The target is 7,8-dihydroneopterin aldolase from Mucilaginibacter.

Target sequence: MVKVALQGVKFFAYHGFYPEEQVLGNHFIIDVSVEFPQQHHYSDDEIAHTINYEQLYAMVDTEMCHTRKLLETVVQGIIDRVKVAYTFAEIIKVSITKQNPPLAGEVAASFIQITYHKPNDDLQ

Starting minibinder sequence: NLEEELRALGRDWYELQITLTVRRDGKTYIFEATAPEPGGSAEDRARFRRDFHEAVARAAAERLAELQ

Here is the predicted structure of the unmutated complex.
Amino acid sequence: MVKVALQGVKFFAYHGFYPEEQVLGNHFIIDVSVEFPQQHHYSDDEIAHTINYEQLYAMVDTEMCHTRKLLETVVQGIIDRVKVAYTFAEIIKVSITKQNPPLAGEVAASFIQITYHKPNDDLQ
Amino acid sequence: NLEEELRALGRDWYELQITLTVRRDGKTYIFEATAPEPGGSAEDRARFRRDFHEAVARAAAERLAELQ
């Protein structure tokens, strides 16, 4: 199993349930990891099953640019893009951290992570 | 458990983790919960995620109130 990850990706974005959040914005941190079987080594094709870091970042950036009320929607959107682009992925983990959310005034951060597990498919 | 049942059926499955970090009087408190999601529609998953998030927030608030 190979793991590819983008960690600590920072955004200023406008996601939030409350209208003032969608006007003022918040600082967010995104982490994404993808686990997949070790790629087969061929003389002509050394990267048949691998993750393009620039593509992965673009998927995250795209979802972060579309304001959502629920952070879970953003996270699921990223997972869905990765699933479509990298059908060989077995585990996809995406988290979003909202720093200093406008919740009970002492909350320093709220973190939501969703982990996707591919169906058990014994094709070899 | 639910995780094992879903894996045995060969279905995709999701796990949800919520962590709230609270700073009070120079101390850091971390409230965290993790659970496999029950299967179902996109609406069922969204409802579970909302209810789970609210449950963690409520438990954190109750715990913090007890510290005062």
């Amino acid at each position: 199993m190979v793991k590819v990850a983008l960690q600590g990706v920072k955004f200023f974005a406008y996601h939030g349930f409350y209208p003032e959040e969608q006007v003022l914005g918040n600082h967010f941190i995104i982490d994404v990891s993808v686990e997949f079987p070790q790629q087969h080594h061929y003389s002509d094709d050394e990267i048949a099953h691998t993750i393009n870091y620039e593509q992965l970042y673009a998927m995250v950036d795209t979802e972060m640019c579309h304001t959502r009320k629920l952070l879970e929607t953003v996270v699921q959107g990223i997972i869905d893009r990765v699933k479509v682009a990298y059908t060989f992925a077995e585990i996809i983990k995406v988290s979003i951290t909202k720093q200093n959310p406008p919740l009970a005034g002492e909350v320093a951060a709220s973190f939501i992570q969703i982990t996707y597990h591919k169906p058990n498919d014994d094709l070899q | 458990n639910l995780e094992e049942e879903l894996r045995a059926l060969g279905r995709d499955w999701y796990e949800l983790q919520i962590t709230l970090t609270v700073r009070r009087d120079g101390k850091t408190y971390i409230f965290e919960a993790t659970a496999p999601e029950p299967g179902g529609s996109a609406e069922d998953r969204a409802r579970f995620r909302r209810d789970f998030h609210e449950a963690v927030a409520r438990a954190a608030a109750e715990r913090l109130a007890e510290l005062q």

Every structure and outcome here comes from computational prediction, and no binding has been measured.

The binder variant I18→A + R49→A ranks much worse than the starting design, which remains the baseline. I18, on the binder's first strand, lies against target I112, while R49, on its second helix, contacts target E72 and I114 and hydrogen-bonds to Q76. A18 only grazes the target, and A49 keeps just the E72 contact. The lost side-chain bulk and hydrogen bond probably explain the drop, although the two mutations cannot be separated.

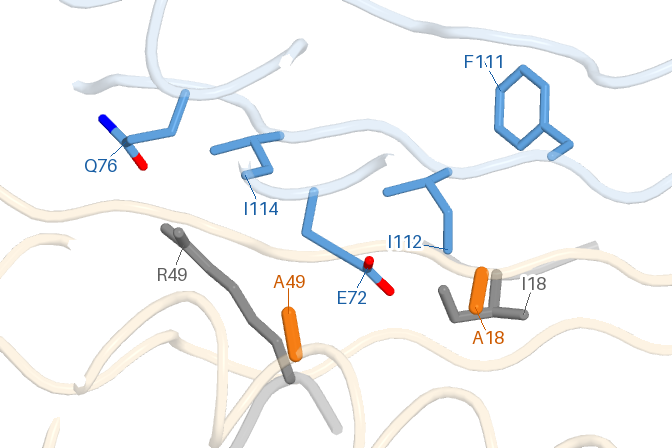
R49→A and I18→A near target E72, Q76, F111, I112 and I114, with old side chains in gray, new ones in orange and target residues in blue. Only one of the repeated predictions is pictured each time, with dashes for its possible hydrogen bonds; the text counts only contacts that most of the models share.

E15→Q + T19→N is predicted to be deleterious. Both first-strand positions keep their backbone hydrogen bonds, to target T115 and F111 respectively, but binder I18 loses its contact with target I112. Asparagine favors strands less than threonine does, which may loosen the pairing, and the removal of charge at position 15 could also contribute.

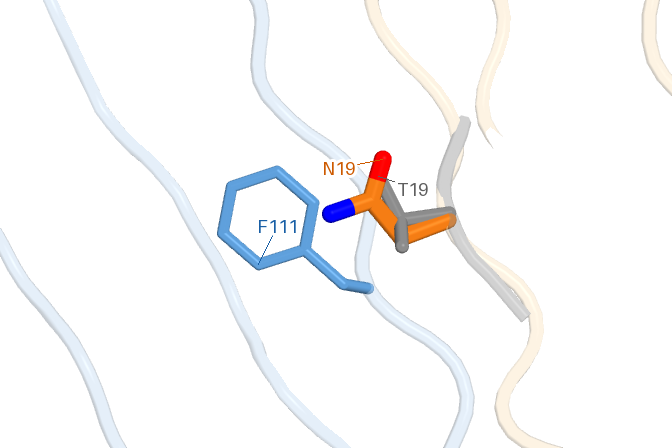
T19→N beside target F111.

E15→D + R24→K also underperforms in silico, although it preserves both charges. D15 keeps the backbone bond to target T115 and adds a hydrogen bond to H117. K24, at the far end of the strand, retains the salt bridge to target E106 but lacks arginine's close packing against it. That loss, or aspartate's poor fit to strands, may outweigh the new bond.

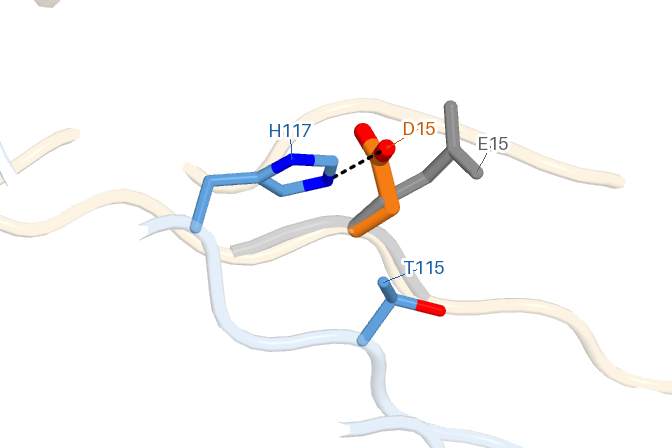
E15→D with target T115 and H117.

D12→E + R49→Q ranks better and becomes the baseline. In the loop before the first strand, E12 keeps the contacts with target Y116 and P119 and gains a salt bridge to K83, plausibly through its longer reach. Q49 still touches target E72 and hydrogen-bonds to Q76, but leaves I114. Elsewhere, binder G10 forms a backbone bond with target N120, binder R45 bonds to target Q76, and binder H53 settles against target E72, while binder I18 eases away from target I112. Neither mutation can be credited alone.

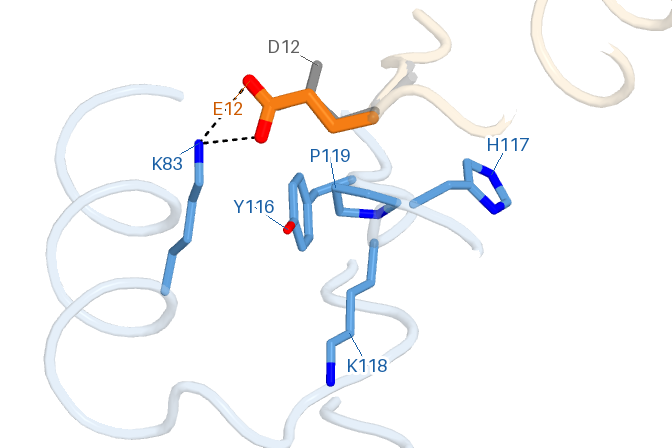
D12→E among target K83, Y116, H117, K118 and P119.

E12→D + R45→S is strongly deleterious in the prediction. D12 still bridges to target K83 here, whereas S45, on the second helix, gives up arginine's hydrogen bond to target Q76. Binder Q49 loses its own bond to Q76, and the newly gained contacts of binder G10 and H53 disappear. With the salt bridge intact, the shortening of R45 is the likelier cause.

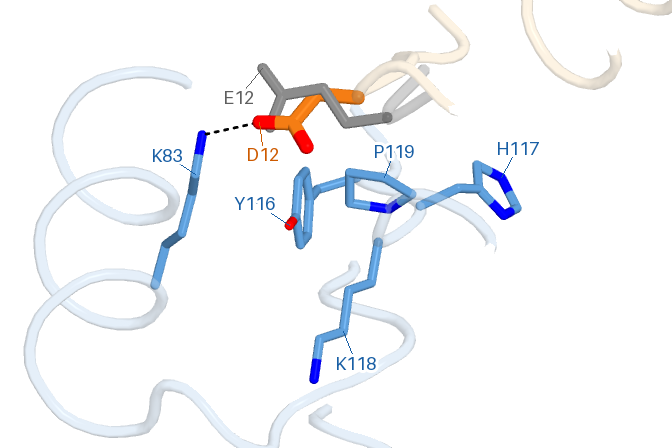
E12→D alongside target K83, Y116 and P119.

E12→M + H53→K is far inferior by the score. Methionine cannot form a salt bridge with target K83, and M12 makes no lasting contact at all. On the second helix, K53 forms a salt bridge with target E72 but lacks histidine's contact with I112. Binder L16, R24 and Q49 also lose interactions, suggesting a disturbance across the interface that the new charge pair does not offset.

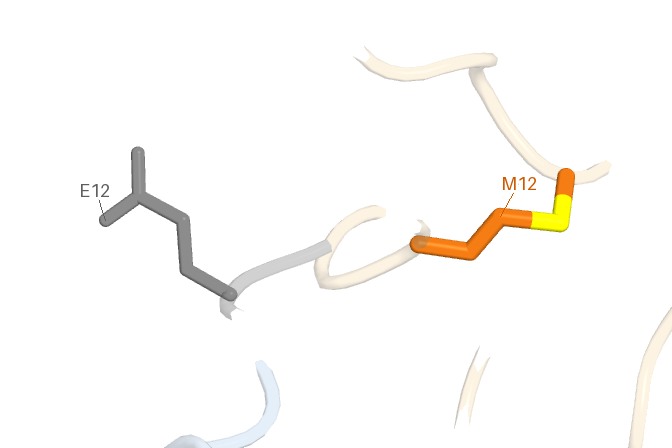
E12→M, with the old binder overlaid on the new pose and no target residue near enough to be drawn.

E15→L + I18→Y underperforms by a wide margin in silico. L15 preserves the backbone bond to target T115, and Y18 rests against target I112, which isoleucine only brushes in this baseline. However, binder R45 loses its bond to target Q76, and binder H53 its packing against target E72. The bulky ring may displace the second helix, though losing E15 could matter as well.

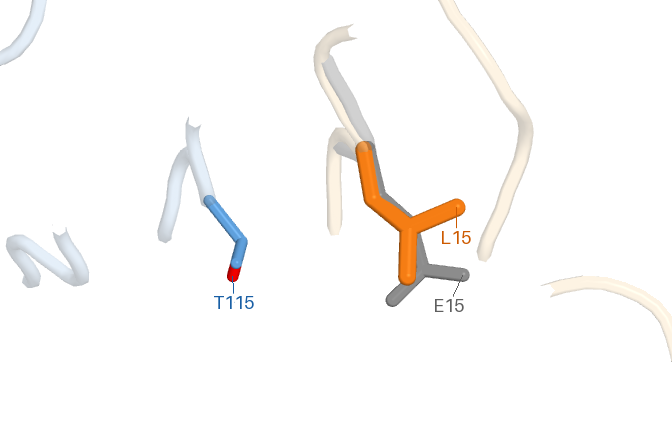
E15→L next to target T115.

E12→K + V22→I ranks much worse. I22, on the first strand, touches target E106 and V107 just as valine does. K12, by contrast, loses the contacts with target K83, Y116 and P119, and binder G10, W13 and R45 also shed interactions. Repulsion between the new lysine and target K83 is a plausible explanation.

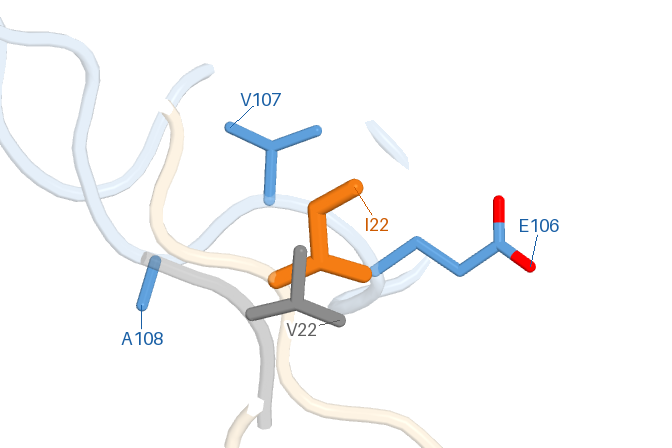
V22→I near target E106, V107 and A108.

L16→K + V22→D is predicted to be severely deleterious, and the complex can no longer be modelled reliably. In the baseline, these first-strand residues make hydrophobic contacts, L16 with target I114 and V22 with target V107. Charges are probably poorly tolerated on such surfaces, but no new contacts can be read with confidence.

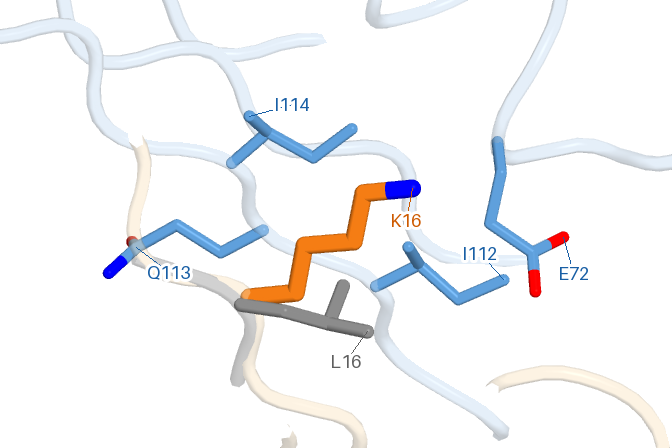
L16→K with target E72, I112, Q113 and I114.

A8→I + R23→N is predicted to be neutral, so the baseline stands. A8, on the first helix, only skims target L123, and I8 makes no persistent contact. On the first strand, N23 loses arginine's contact with target A108 but keeps the backbone bond to E106, which appears to be this position's main contribution.

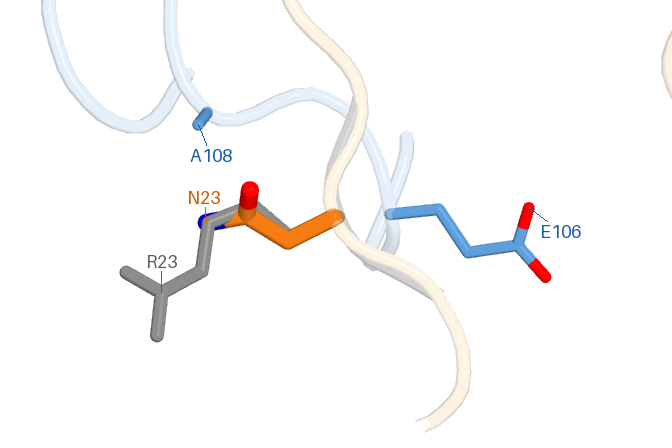
R23→N beside target E106 and A108.

The double charge reversal E15→K + E37→K is markedly inferior by the score. K15 retains the backbone bond to target T115. On the second strand, E37 lies at the fringe of target I114, whereas K37 hydrogen-bonds to target Q76. Binder R45 and Q49 both lose their bonds to Q76, and binder L16 leaves target I114. K37 may be competing with the helix for Q76, although position 15 could share responsibility.

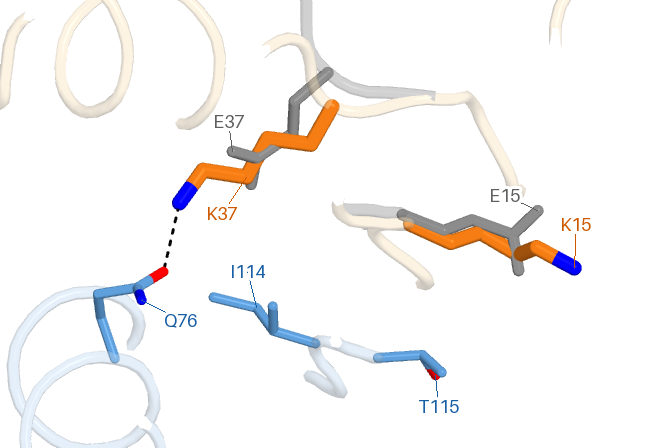
E15→K and E37→K with target Q76, I114 and T115.

R11→G + E37→Y outperforms the baseline in silico and replaces it. Loop position 11 only grazes target P119 before and after, and Y37 lightly touches target Q76 and I114. The clearest gain is indirect, as binder Q49 now lies against target I114. Glycine may relax the loop, and tyrosine may suit the hydrophobic I114 better than glutamate does, but the contacts establish neither explanation.

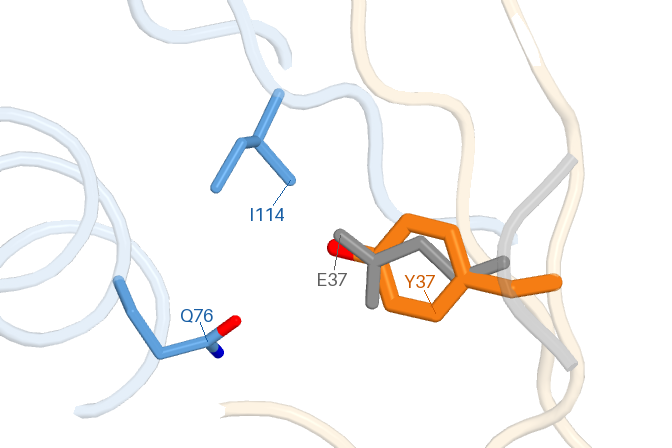
E37→Y near target Q76 and I114.

T19→I + T21→I ranks level with the new baseline and is not kept. Both positions preserve their backbone bonds, I19 to target F111 and I21 to target A108 and A109. I21 adds packing against A109, and binder Q17 gains a hydrogen bond to target Q113. Isoleucine, like threonine, is β-branched and suits a strand, which may explain the tolerance.

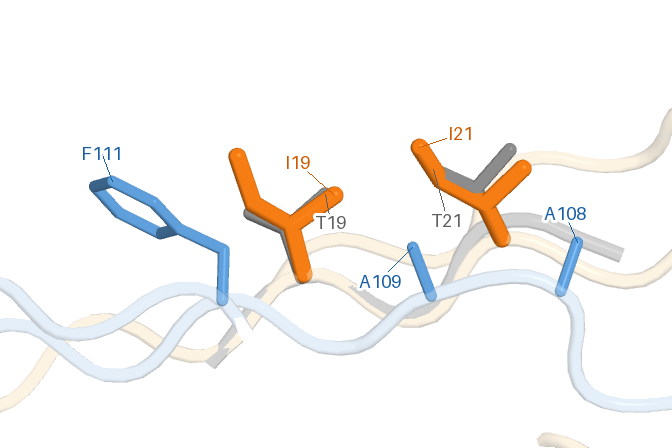
T21→I and T19→I along target A108, A109 and F111.

T21→I + A57→E likewise leaves the ranking essentially unchanged. I21 again adds contact with target A109, while position 57, on the second helix, stays clear of the target as either residue. The extra hydrophobic contact appears to bring little benefit.

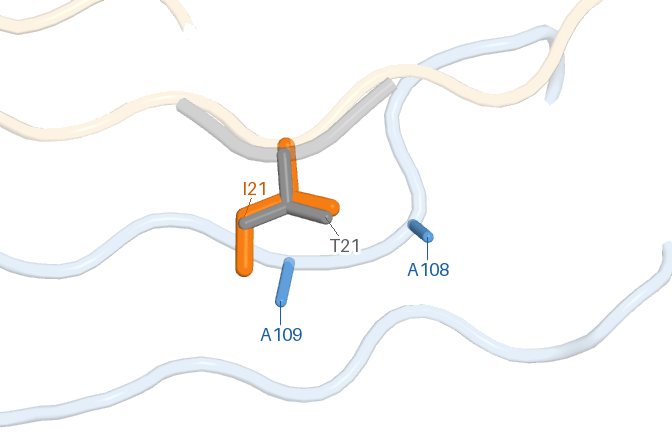
T21→I beside target A108 and A109.

Q17→L + R24→L is predicted to be highly deleterious. On the first strand, L17 keeps the contact with target F111 and the backbone bond to Q113, and adds packing against Q113. L24 still touches target E106 but cannot form the salt bridge. The second helix also changes partners: binder Q49 leaves target Q76 and I114 to hydrogen-bond with E72, and binder R45 forms a salt bridge with that same glutamate. Binder Y37 moves closer to target I114. Either the lost charge pair or this rearrangement could underlie the decline.

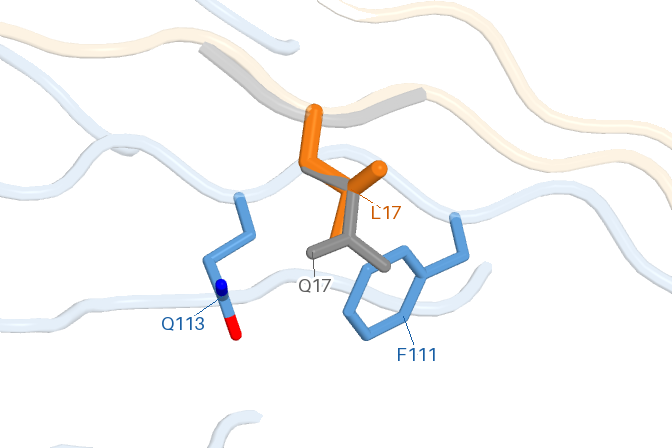
Q17→L with target F111 and Q113.

Q17→L + T19→I is neutral by the score. L17 makes the same contacts as in the preceding variant, and I19 keeps threonine's hold on target F111. Leucine at position 17 is therefore tolerated in this combination, where the strand pairing is preserved.

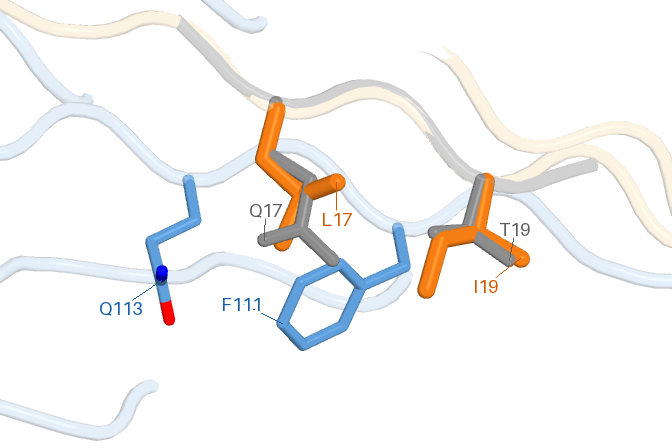
Q17→L and T19→I against target F111 and Q113.

T21→I + R24→L performs on a par with the baseline in silico. I21 again rests against target A109, while L24 has no lasting target contact. The salt bridge to target E106 is thus dispensable here. Since Q17→L and R24→L are each tolerated with another partner, their joint penalty seems to depend on the combination, perhaps through the altered helix contacts.

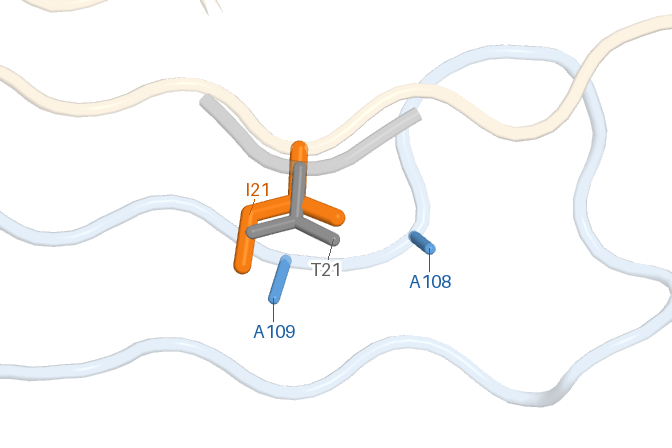
T21→I near target A108 and A109.

E12→D + R23→V ranks neither better nor worse. D12 keeps its contacts with target Y116 and P119 but loses the salt bridge to K83. V23 retains the backbone bond to target E106 and gives up the A108 contact. The tolerance of aspartate supports R45→S as the main cause of the earlier drop, although the baseline has changed since then.

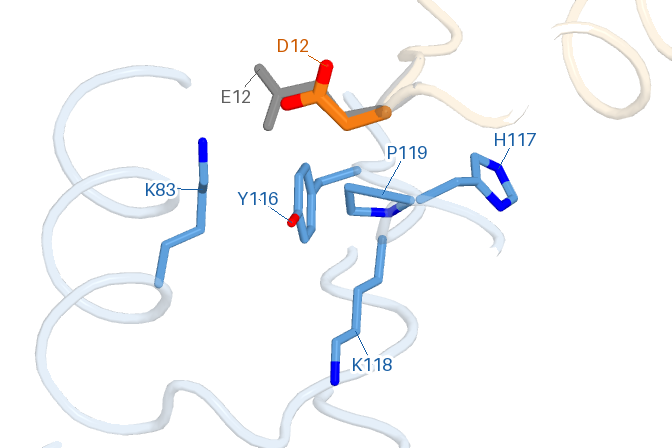
E12→D among target K83, Y116 and P119.

E12→Q + L16→I is substantially inferior by the score. Q12 still touches target Y116 and P119 but has no charge to pair with K83. I16 keeps leucine's contacts with target E72 and I114 and adds I112. Binder Y37 closes on target I114, while binder Q49 loses both that residue and Q76. Because D12 is tolerated without the salt bridge, the missing bridge alone is an unlikely cause. Loss of the negative charge, or crowding of the helix by the branched I16, may matter more.

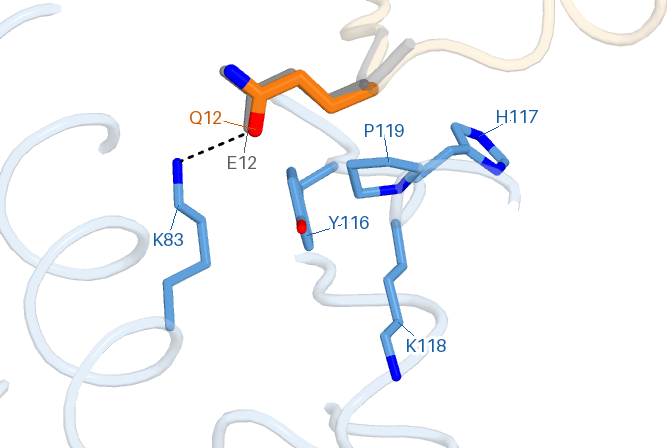
E12→Q with target K83, Y116 and P119.

The best design overall carries R11→G + D12→E + E37→Y + R49→Q. It ranks better than the starting design, and its interface is predicted with confidence.

Final sequence: NLEEELRALGGEWYELQITLTVRRDGKTYIFEATAPYPGGSAEDRARFQRDFHEAVARAAAERLAELQ

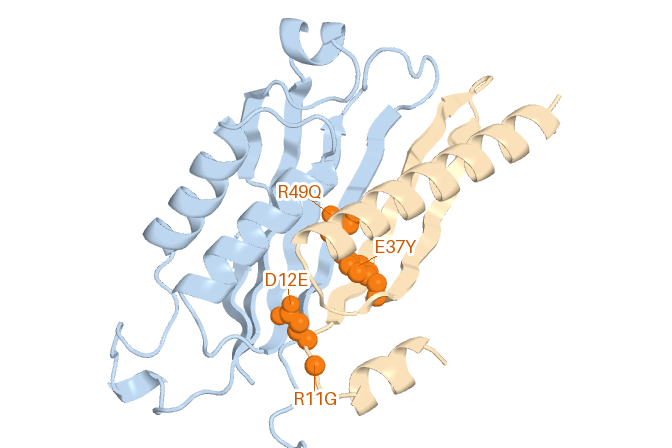
The final complex, with the target in pale blue, the binder in pale orange and side chains that differ from the start as orange spheres.

For this target, the predictions favor a binder strand that pairs backbone to backbone with target residues E106 to H117, through binder positions 13, 15, 17, 19, 21 and 23. Several of these accept other side chains, including leucine at 17, isoleucine at 19 and 21, and asparagine or valine at 23. Glutamate is best kept at 15, since every variant replacing it ranks worse, for reasons the contacts leave unclear. Binder W13 and Y14, which were never varied, supply aromatic contacts with target H117, I114 and Y116, and binder L16, I18 and V22 provide hydrophobic cover for target I114, I112 and V107.

The predictions also favor an acidic residue at binder position 12, near target K83, and a helix that engages target E72 and Q76 through binder R45, Q49 and H53. Glycine at 11 and tyrosine at 37 are favored as a pair. Changes to avoid are removing the negative charge at 12, placing charges at 16 and 22, shortening the helix side chains that reach target Q76, and combining leucines at 17 and 24. Because all mutations were tested in pairs, these position-by-position preferences remain inferences.